User: The target is Cyclic nucleotide-binding domain-containing protein, and the binder is a designed minibinder.
Target sequence: MAGKFVISKGNDGKSYFVLKAGNGEVILQSQGYSSQSACENGIESVRKNSQDDGRFEKKTAKDGRFYFGLNASNGQQIGKSQMYKSESGRNNGISSVARNAPDAKVVEE
Starting binder sequence: SRKEAEEEYLRVLDDAPSELRGYVQDLQFAFRIGQNLERLYRKLLRAASKVSPKFLPRVKRLYRLMEEAIEEEKNQ

Computed backbone of the complex, before any changes:
Amino acid sequence: MAGKFVISKGNDGKSYFVLKAGNGEVILQSQGYSSQSACENGIESVRKNSQDDGRFEKKTAKDGRFYFGLNASNGQQIGKSQMYKSESGRNNGISSVARNAPDAKVVEE
Amino acid sequence: SRKEAEEEYLRVLDDAPSELRGYVQDLQFAFRIGQNLERLYRKLLRAASKVSPKFLPRVKRLYRLMEEAIEEEKNQ
């Protein structure tokens, strides 16, 4: 079952998206975009770049938790994962983004 | 503080039953972007009551820290 992108407006007036897997978990979150149109372009960038393993950047937080970023071809980060307790969880998250992003529908909330 | 709320979120997420993880994440994301939390908090409470009632105190503590952080910002 494909996940979904969910667009929300923050109290700063910016648009944000998350990518959810089919089970409702948030597997990628965006930065704030100045418009919904820019946010939708960010979603399309996630669909494209998630298909290139080299666009995922594995990271470790100061407290030892694991996470990843997804980058566009110009080096800008277009999404960031949740925190994971293990490398294997983080790596499964990368696979989940790649699997869900191409066909995920966009909903607004 | 926002730092205290984030630290509690991570602990809660680490220990959450899989069925509750999405609800916990939704609450935290709303907190991060400044959306009203009440609806998502009530959804999380209902889910936790059904899935793992012993988790309720953890959820309530997280929400309290989030509200305290928001209130601190209003008093700045």
Nothing here has been tested in a lab: the structures and every effect on binding are a model's predictions. Taking the starting design as the baseline, what happens with K3→E on helix 1 plus R32→K on helix 2?

Model: This double mutant is predicted to be harmless, about level with the baseline, which stays as it is. Neither K3 nor E3 holds steady contact with the target. R32 hydrogen-bonds to the target's Q29 and to the backbone of its S30; K32 keeps only the Q29 bond and sits near the target's K80, a like charge. Lysine probably serves because it is also long and positive.

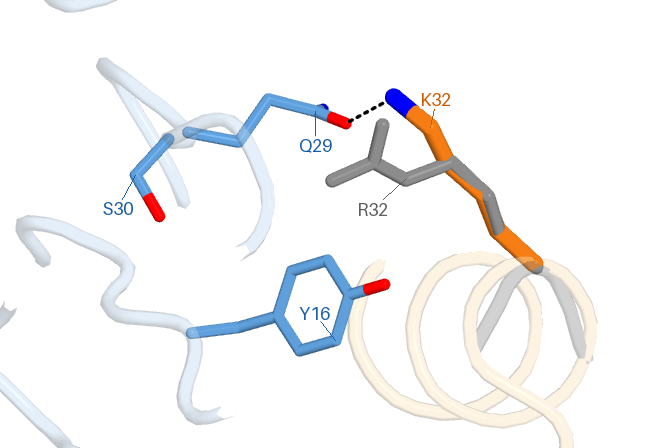
Close-up of R32→K: old side chain gray, new one orange, and target residues Y16, Q29 and S30 blue. Only one of the repeated predictions is pictured each time, with dashes for its possible hydrogen bonds; the description keeps to bonds found in a majority of the models.

User: Next, Q28→T on helix 2 with Q35→W in the loop after it?

Model: The model predicts much weaker binding, so the baseline is kept. Q28 makes no steady contact, while Q35 hydrogen-bonds to the backbone of the target's K9. For the mutant, the model finds no placement it trusts, so new contacts can't be read. Tryptophan's bulk may not suit position 35, but the pair doesn't separate the two replacements.

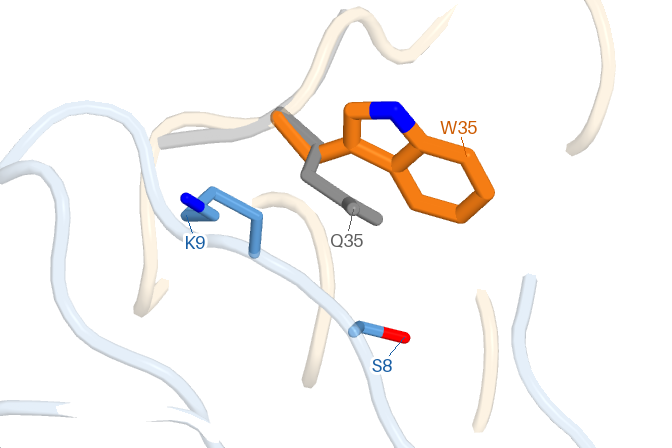
Close-up of Q35→W, laid onto the earlier design's pose, beside target residues S8 and K9.

User: And the same two positions as Q28→L and Q35→S?

Model: This mutant is also far less likely to bind, by the model, and the baseline stands. L28 is as idle as Q28 was. S35 only grazes K9, and the hydrogen bond to that residue's backbone is gone. A likely reason is length: serine is much shorter than glutamine. Still, L28 came along too, so the blame can't be assigned.

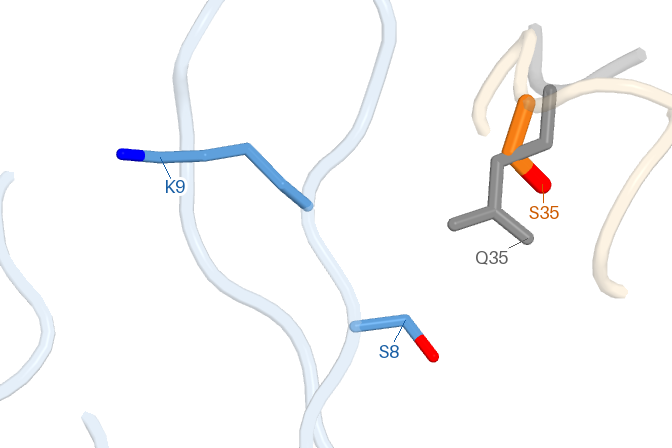
Close-up of Q35→S beside target residues S8 and K9.

User: What about two glycines, G22→A on helix 2 and G34→A in the loop?

Model: Together they are predicted to impair binding severely, and the baseline is unchanged. Locally, contact grows: A22 packs against the target's G24, and A34 against its N11, where the glycines made only light contact. Elsewhere, F29 stops packing on Q29 and Q35 loses its bond to the K9 backbone. Perhaps even a methyl group is too large for one of these close spots; which one, the pair can't say.

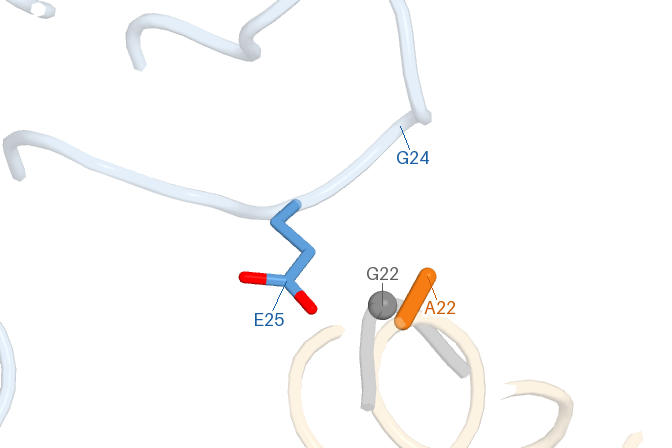
Close-up of G22→A beside target residues G24 and E25.

User: N36→H, a single replacement in the loop?

Model: That one is predicted to be very harmful, and N36 stays in the baseline. N36 has no steady contact with the target, and H36 gains only a faint touch on E109. R32 newly packs on Y16, but R21 no longer packs on E25 and Q35 loses the K9 backbone bond. Histidine's larger ring may disturb the loop, and with it these neighbors.

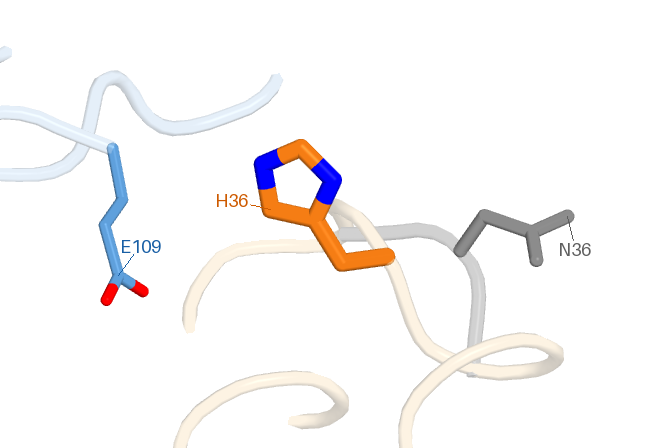
Close-up of N36→H beside target residue E109.

User: On helix 2, R21→T together with Q25→M?

Model: Binding is predicted to weaken greatly, so neither replacement is carried forward. In the baseline, R21 packs on the target's E25, forms a salt bridge with it and hydrogen-bonds to Q82. Q25 packs on V26 and hydrogen-bonds to its backbone. The mutant has no dependable modelled pose. Threonine has no charge to pair with E25, and methionine is a poor hydrogen-bonding partner, so the loss of polar contacts is a plausible cause.

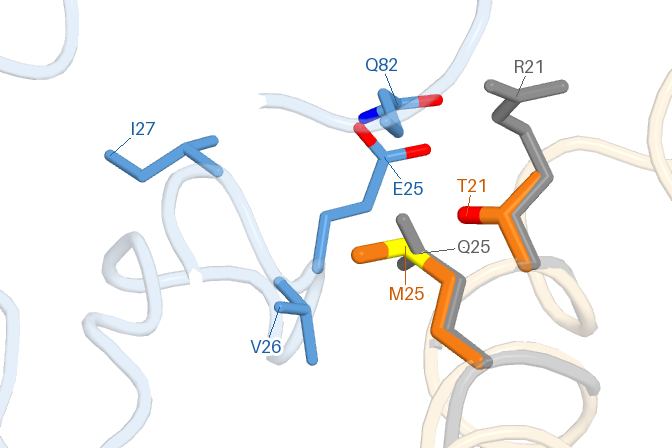
Close-up of R21→T and Q25→M, laid onto the earlier design's pose, beside target residues E25, V26, I27 and Q82.

User: R32→A with Q35→L?

Model: The model expects this mutant to bind less well, and the baseline holds. A32 reaches nothing steadily, so the hydrogen bonds from R32 to Q29 and the S30 backbone disappear. L35 lightly touches S8, K9 and G10 but gives up the bond to the K9 backbone. Both new side chains are nonpolar, which probably explains the lost hydrogen bonds; their separate costs are unknown.

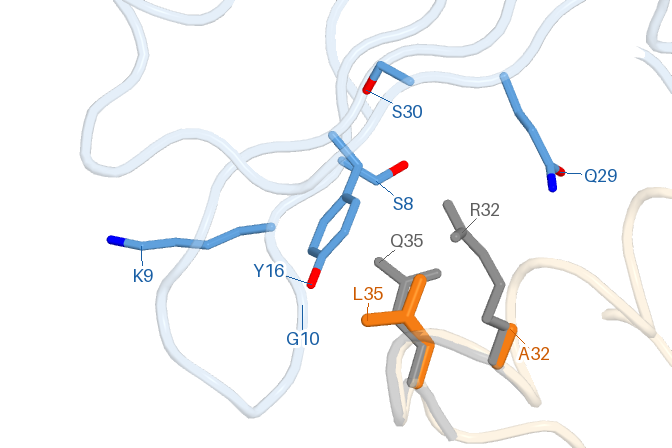
Close-up of R32→A and Q35→L beside target residues S8, K9, G10, Y16, Q29 and S30.

User: Q35→K by itself?

Model: This replacement is predicted to improve binding, and K35 joins the baseline. The contacts don't explain why. K35 only brushes K9, where Q35 had bonded to the backbone. Elsewhere, R32 gains packing on Y16 while F29 loses its packing on Q29.

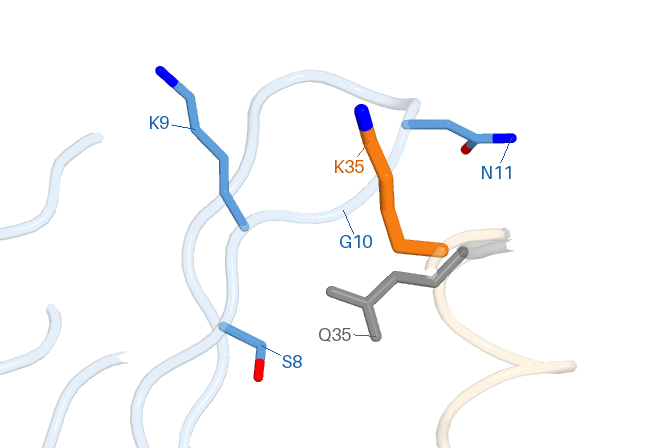
Close-up of Q35→K beside target residues S8, K9, G10 and N11.

User: From that baseline, V24→I on helix 2 and K35→R in the loop?

Model: Binding is predicted to strengthen again, and both replacements enter the baseline. Position 24 has no steady target contact before or after. R35 does far more than K35: it packs on S8 and hydrogen-bonds to the backbones of K9 and E109. F29 regains Q29, while R32 loses Y16. Arginine's several hydrogen-bonding groups probably help, though I24 may contribute too.

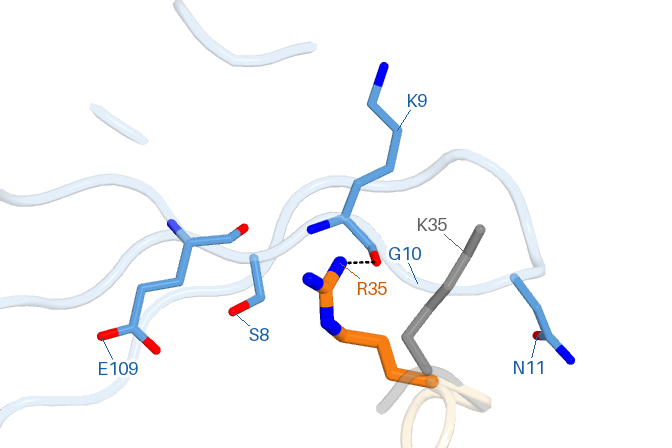
Close-up of K35→R beside target residues S8, K9, G10, N11 and E109.

User: G34→D, next to that arginine?

Model: It is predicted to be very harmful, and G34 remains. Judged by contacts alone, this is a surprise: D34 hydrogen-bonds to and packs on N11, which G34 only grazed, and R35 gains a hydrogen bond to S8. The contacts don't account for the result. One possibility is that the loop has little room for a side chain here.

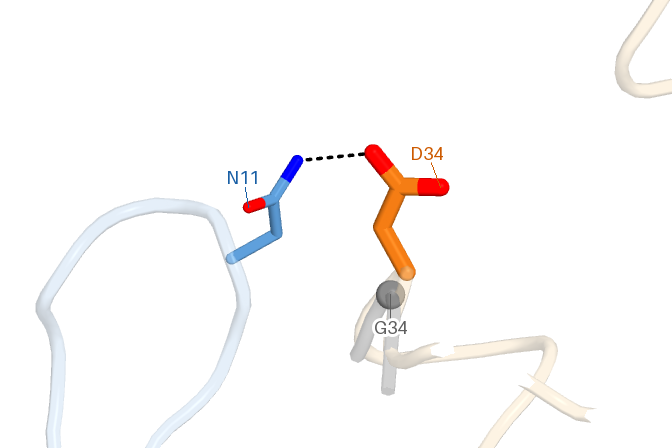
Close-up of G34→D beside target residue N11.

User: I33→L, at the end of helix 2?

Model: The mutant is less likely to bind, by the model, so I33 stays. L33 keeps the packing on G10 and Y16 and the backbone-to-backbone hydrogen bond with N11, and adds packing on S8. Farther off, Q25 loses a hydrogen bond to Q82 and F29 its packing on Q29, while R32 gains Y16. Leucine is the same size as isoleucine but branches differently, which may shift the fit.

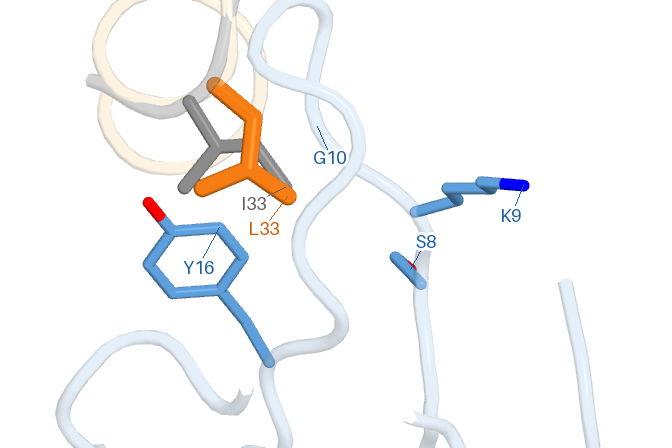
Close-up of I33→L beside target residues S8, K9, G10 and Y16.

User: L10→K on helix 1, with R21→E on helix 2?

Model: This pair is predicted to weaken binding severely, and the baseline doesn't move. L10 packs on the target's R65 and M83; K10 keeps only R65. E21 replaces a salt bridge to E25 with a like charge nearby, and the bond to Q82 goes as well. Q25 also loses Q82, and R35 trades its two backbone bonds for one to S8. Repulsion between E21 and E25 is a likely contributor, but L10→K may be another.

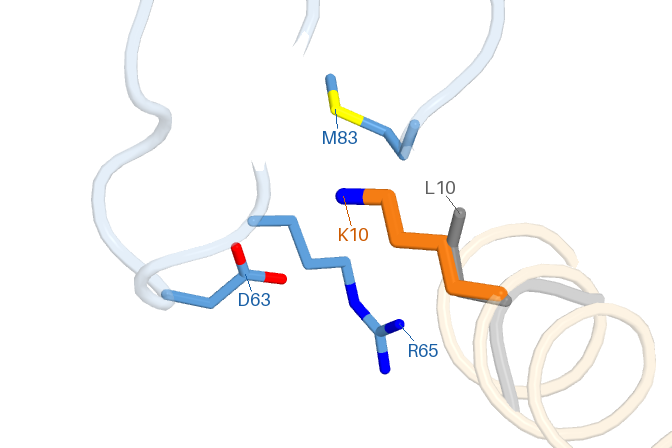
Close-up of L10→K beside target residues D63, R65 and M83.

User: L10→D with F29→I?

Model: Worse binding is predicted, and neither replacement is kept. D10 loses the packing on R65 and M83 and sits near the target's D63, another negative charge. F29 packs on Y16, V18 and Q29; I29 packs on V18 and V26 instead. Q25 also loses its bond to Q82. An acid near an acid is probably unfavorable, but the smaller side chain at 29 could matter as much.

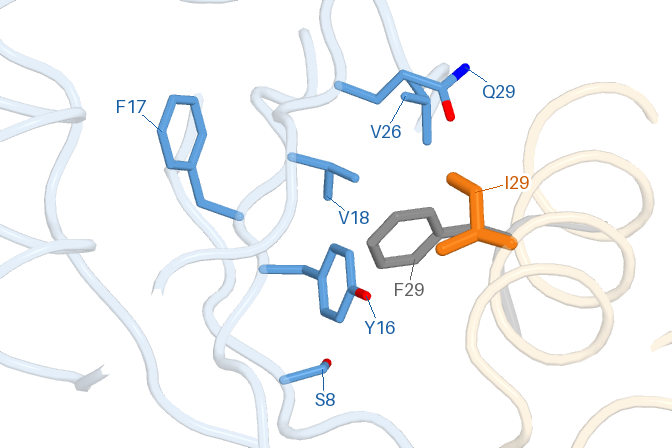
Close-up of F29→I beside target residues S8, Y16, F17, V18, V26 and Q29.

User: In the loop, R35→M and N36→D?

Model: The model predicts a large loss of binding, so R35 and N36 are retained. M35 still packs on S8 but drops the hydrogen bonds to the backbones of K9 and E109. Position 36 has no steady contact either way. Methionine is long but uncharged, so length alone may not be enough at 35, with the caveat that D36 changed too.

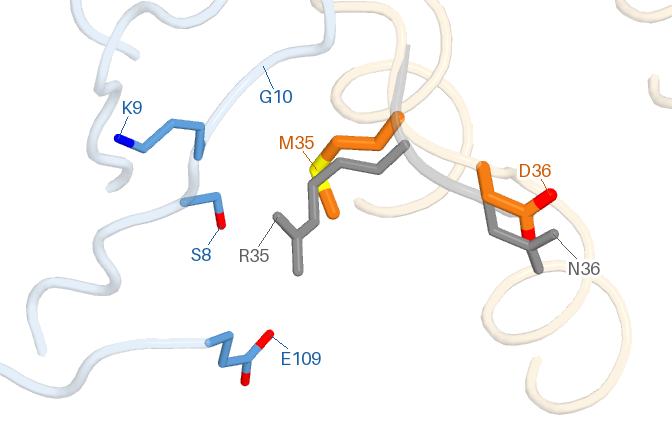
Close-up of R35→M and N36→D beside target residues S8, K9, G10 and E109.

User: D26→T on helix 2, along with L40→K on helix 3?

Model: The pair is predicted to be helpful, and both replacements join the baseline. T26 swaps D26's salt bridge with the target's K20 for a hydrogen bond. K40 forms a salt bridge with E109, where L40 had no steady contact. R35 now also pairs with E109 by charge, losing its bond to that residue's backbone, and Q25 packs on E25. Added positive charge near E109 is a reasonable explanation, though T26's share is unknown.

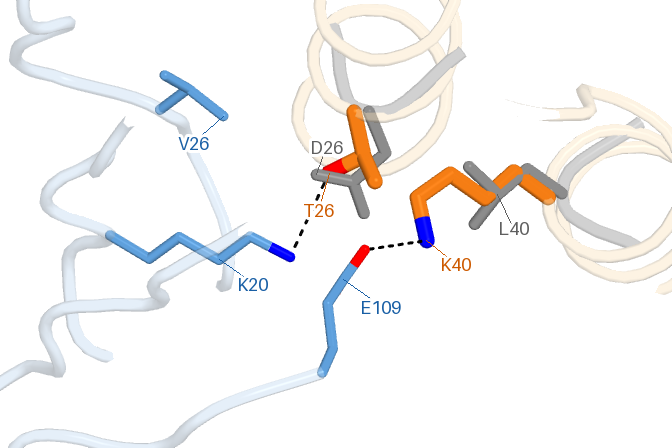
Close-up of D26→T and L40→K beside target residues K20, V26 and E109.

User: L10→M and R32→I?

Model: This mutant is predicted to impair binding, and the baseline stands. M10 still packs on R65 and M83. I32 merely skims Q29, losing the hydrogen bonds to Q29 and the S30 backbone, and R35 loses its packing on S8 and its salt bridge with E109. Isoleucine can't replace arginine's polar contacts, a likely part of the cost, although M10 isn't cleared.

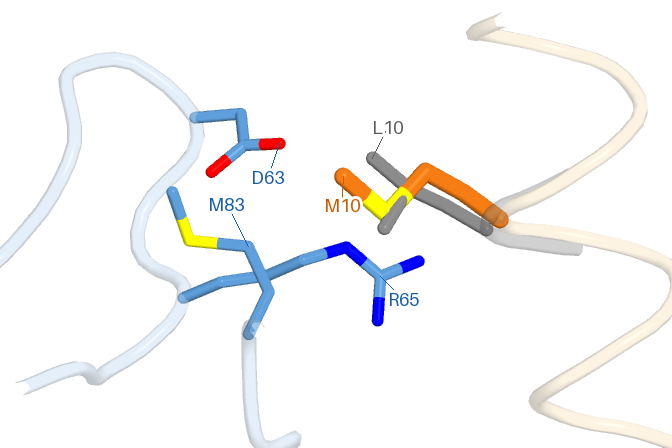
Close-up of L10→M beside target residues D63, R65 and M83.

User: F29→E with R35→E?

Model: Binding is predicted to be far weaker, and the baseline is kept. F29 packs on Y16, V18 and Q29; R35 packs on S8 and K9, bonds to the K9 backbone and pairs with E109. The model offers no trustworthy pose for the mutant. Placing charge where an aromatic ring packs is probably costly, as is reversing the charge at 35, but the two effects can't be separated.

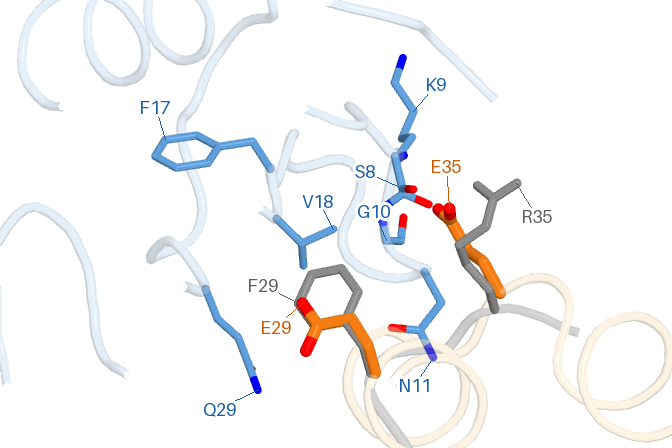
Close-up of F29→E and R35→E, laid onto the earlier design's pose, beside target residues S8, K9, G10, N11, F17, V18 and Q29.

User: Q25→N and F29→V, both on helix 2?

Model: A large drop in binding is predicted, and neither is adopted. Q25 packs on E25 and V26 and hydrogen-bonds to E25, Q82 and the V26 backbone, while F29 keeps its packing on Y16, V18 and Q29. No pose of the mutant is modelled with confidence. Both new side chains are smaller, so lost reach and packing may be to blame, in unknown proportions.

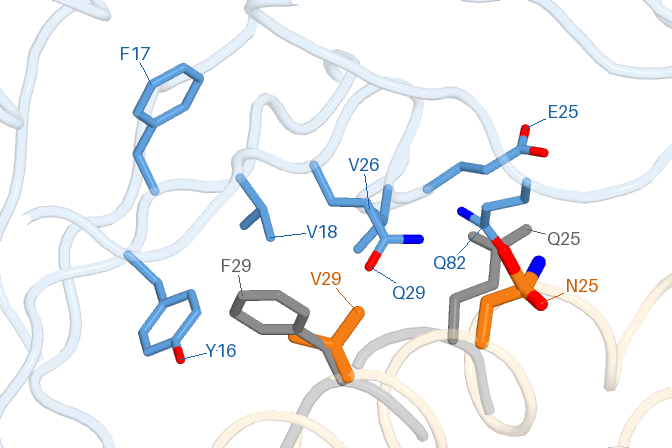
Close-up of Q25→N and F29→V beside target residues Y16, F17, V18, E25, V26, Q29 and Q82.

User: Which design comes out best overall?

Model: The current baseline, which carries V24→I, D26→T, Q35→R and L40→K. It is predicted to bind far better than the starting design, with a confidently modelled interface.
Final binder sequence: SRKEAEEEYLRVLDDAPSELRGYIQTLQFAFRIGRNLERKYRKLLRAASKVSPKFLPRVKRLYRLMEEAIEEEKNQ

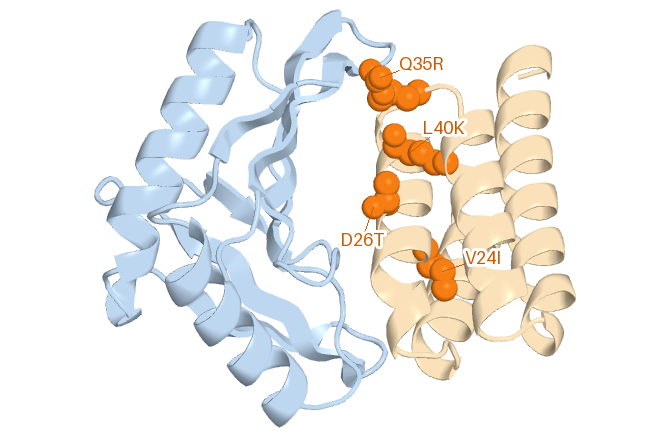
The whole final complex, with the target pale blue, the binder pale orange, and the side chains that differ from the start as orange spheres.

User: So what does this target want from a binder?

Model: The predictions favor a greasy core ringed by well-placed polar and charged groups. At the core, F29 packs on Y16, V18 and Q29, and I33 on G10 and Y16. Keep the aromatic ring at 29: I, E and V all accompanied losses, though always beside another replacement. Keep isoleucine at 33, where leucine alone did worse. At 10, a nonpolar side chain suits R65 and M83; K and D came with losses, and so did M, despite keeping those contacts, but never alone.

Around the core, position 21 favors a positive charge facing E25, and position 25 a glutamine that reaches E25, V26 and Q82. Position 32 favors a long, positive side chain: lysine was tolerated, while alanine and isoleucine appeared in weaker pairs. D14, never varied, pairs with R65 in the model.

Position 35 is the clearest opportunity. Lysine alone helped, and arginine helped further alongside I24. W, S, L, M and E all appeared in weaker mutants, each with a partner. K40 adds a second positive charge for E109, but its gain is shared with T26.

Finally, be wary of the loop. G34→D and N36→H were each very harmful alone, though G34 touches the target only lightly and N36 not steadily at all. A residue with few contacts can still matter, and a new contact doesn't guarantee better predicted binding.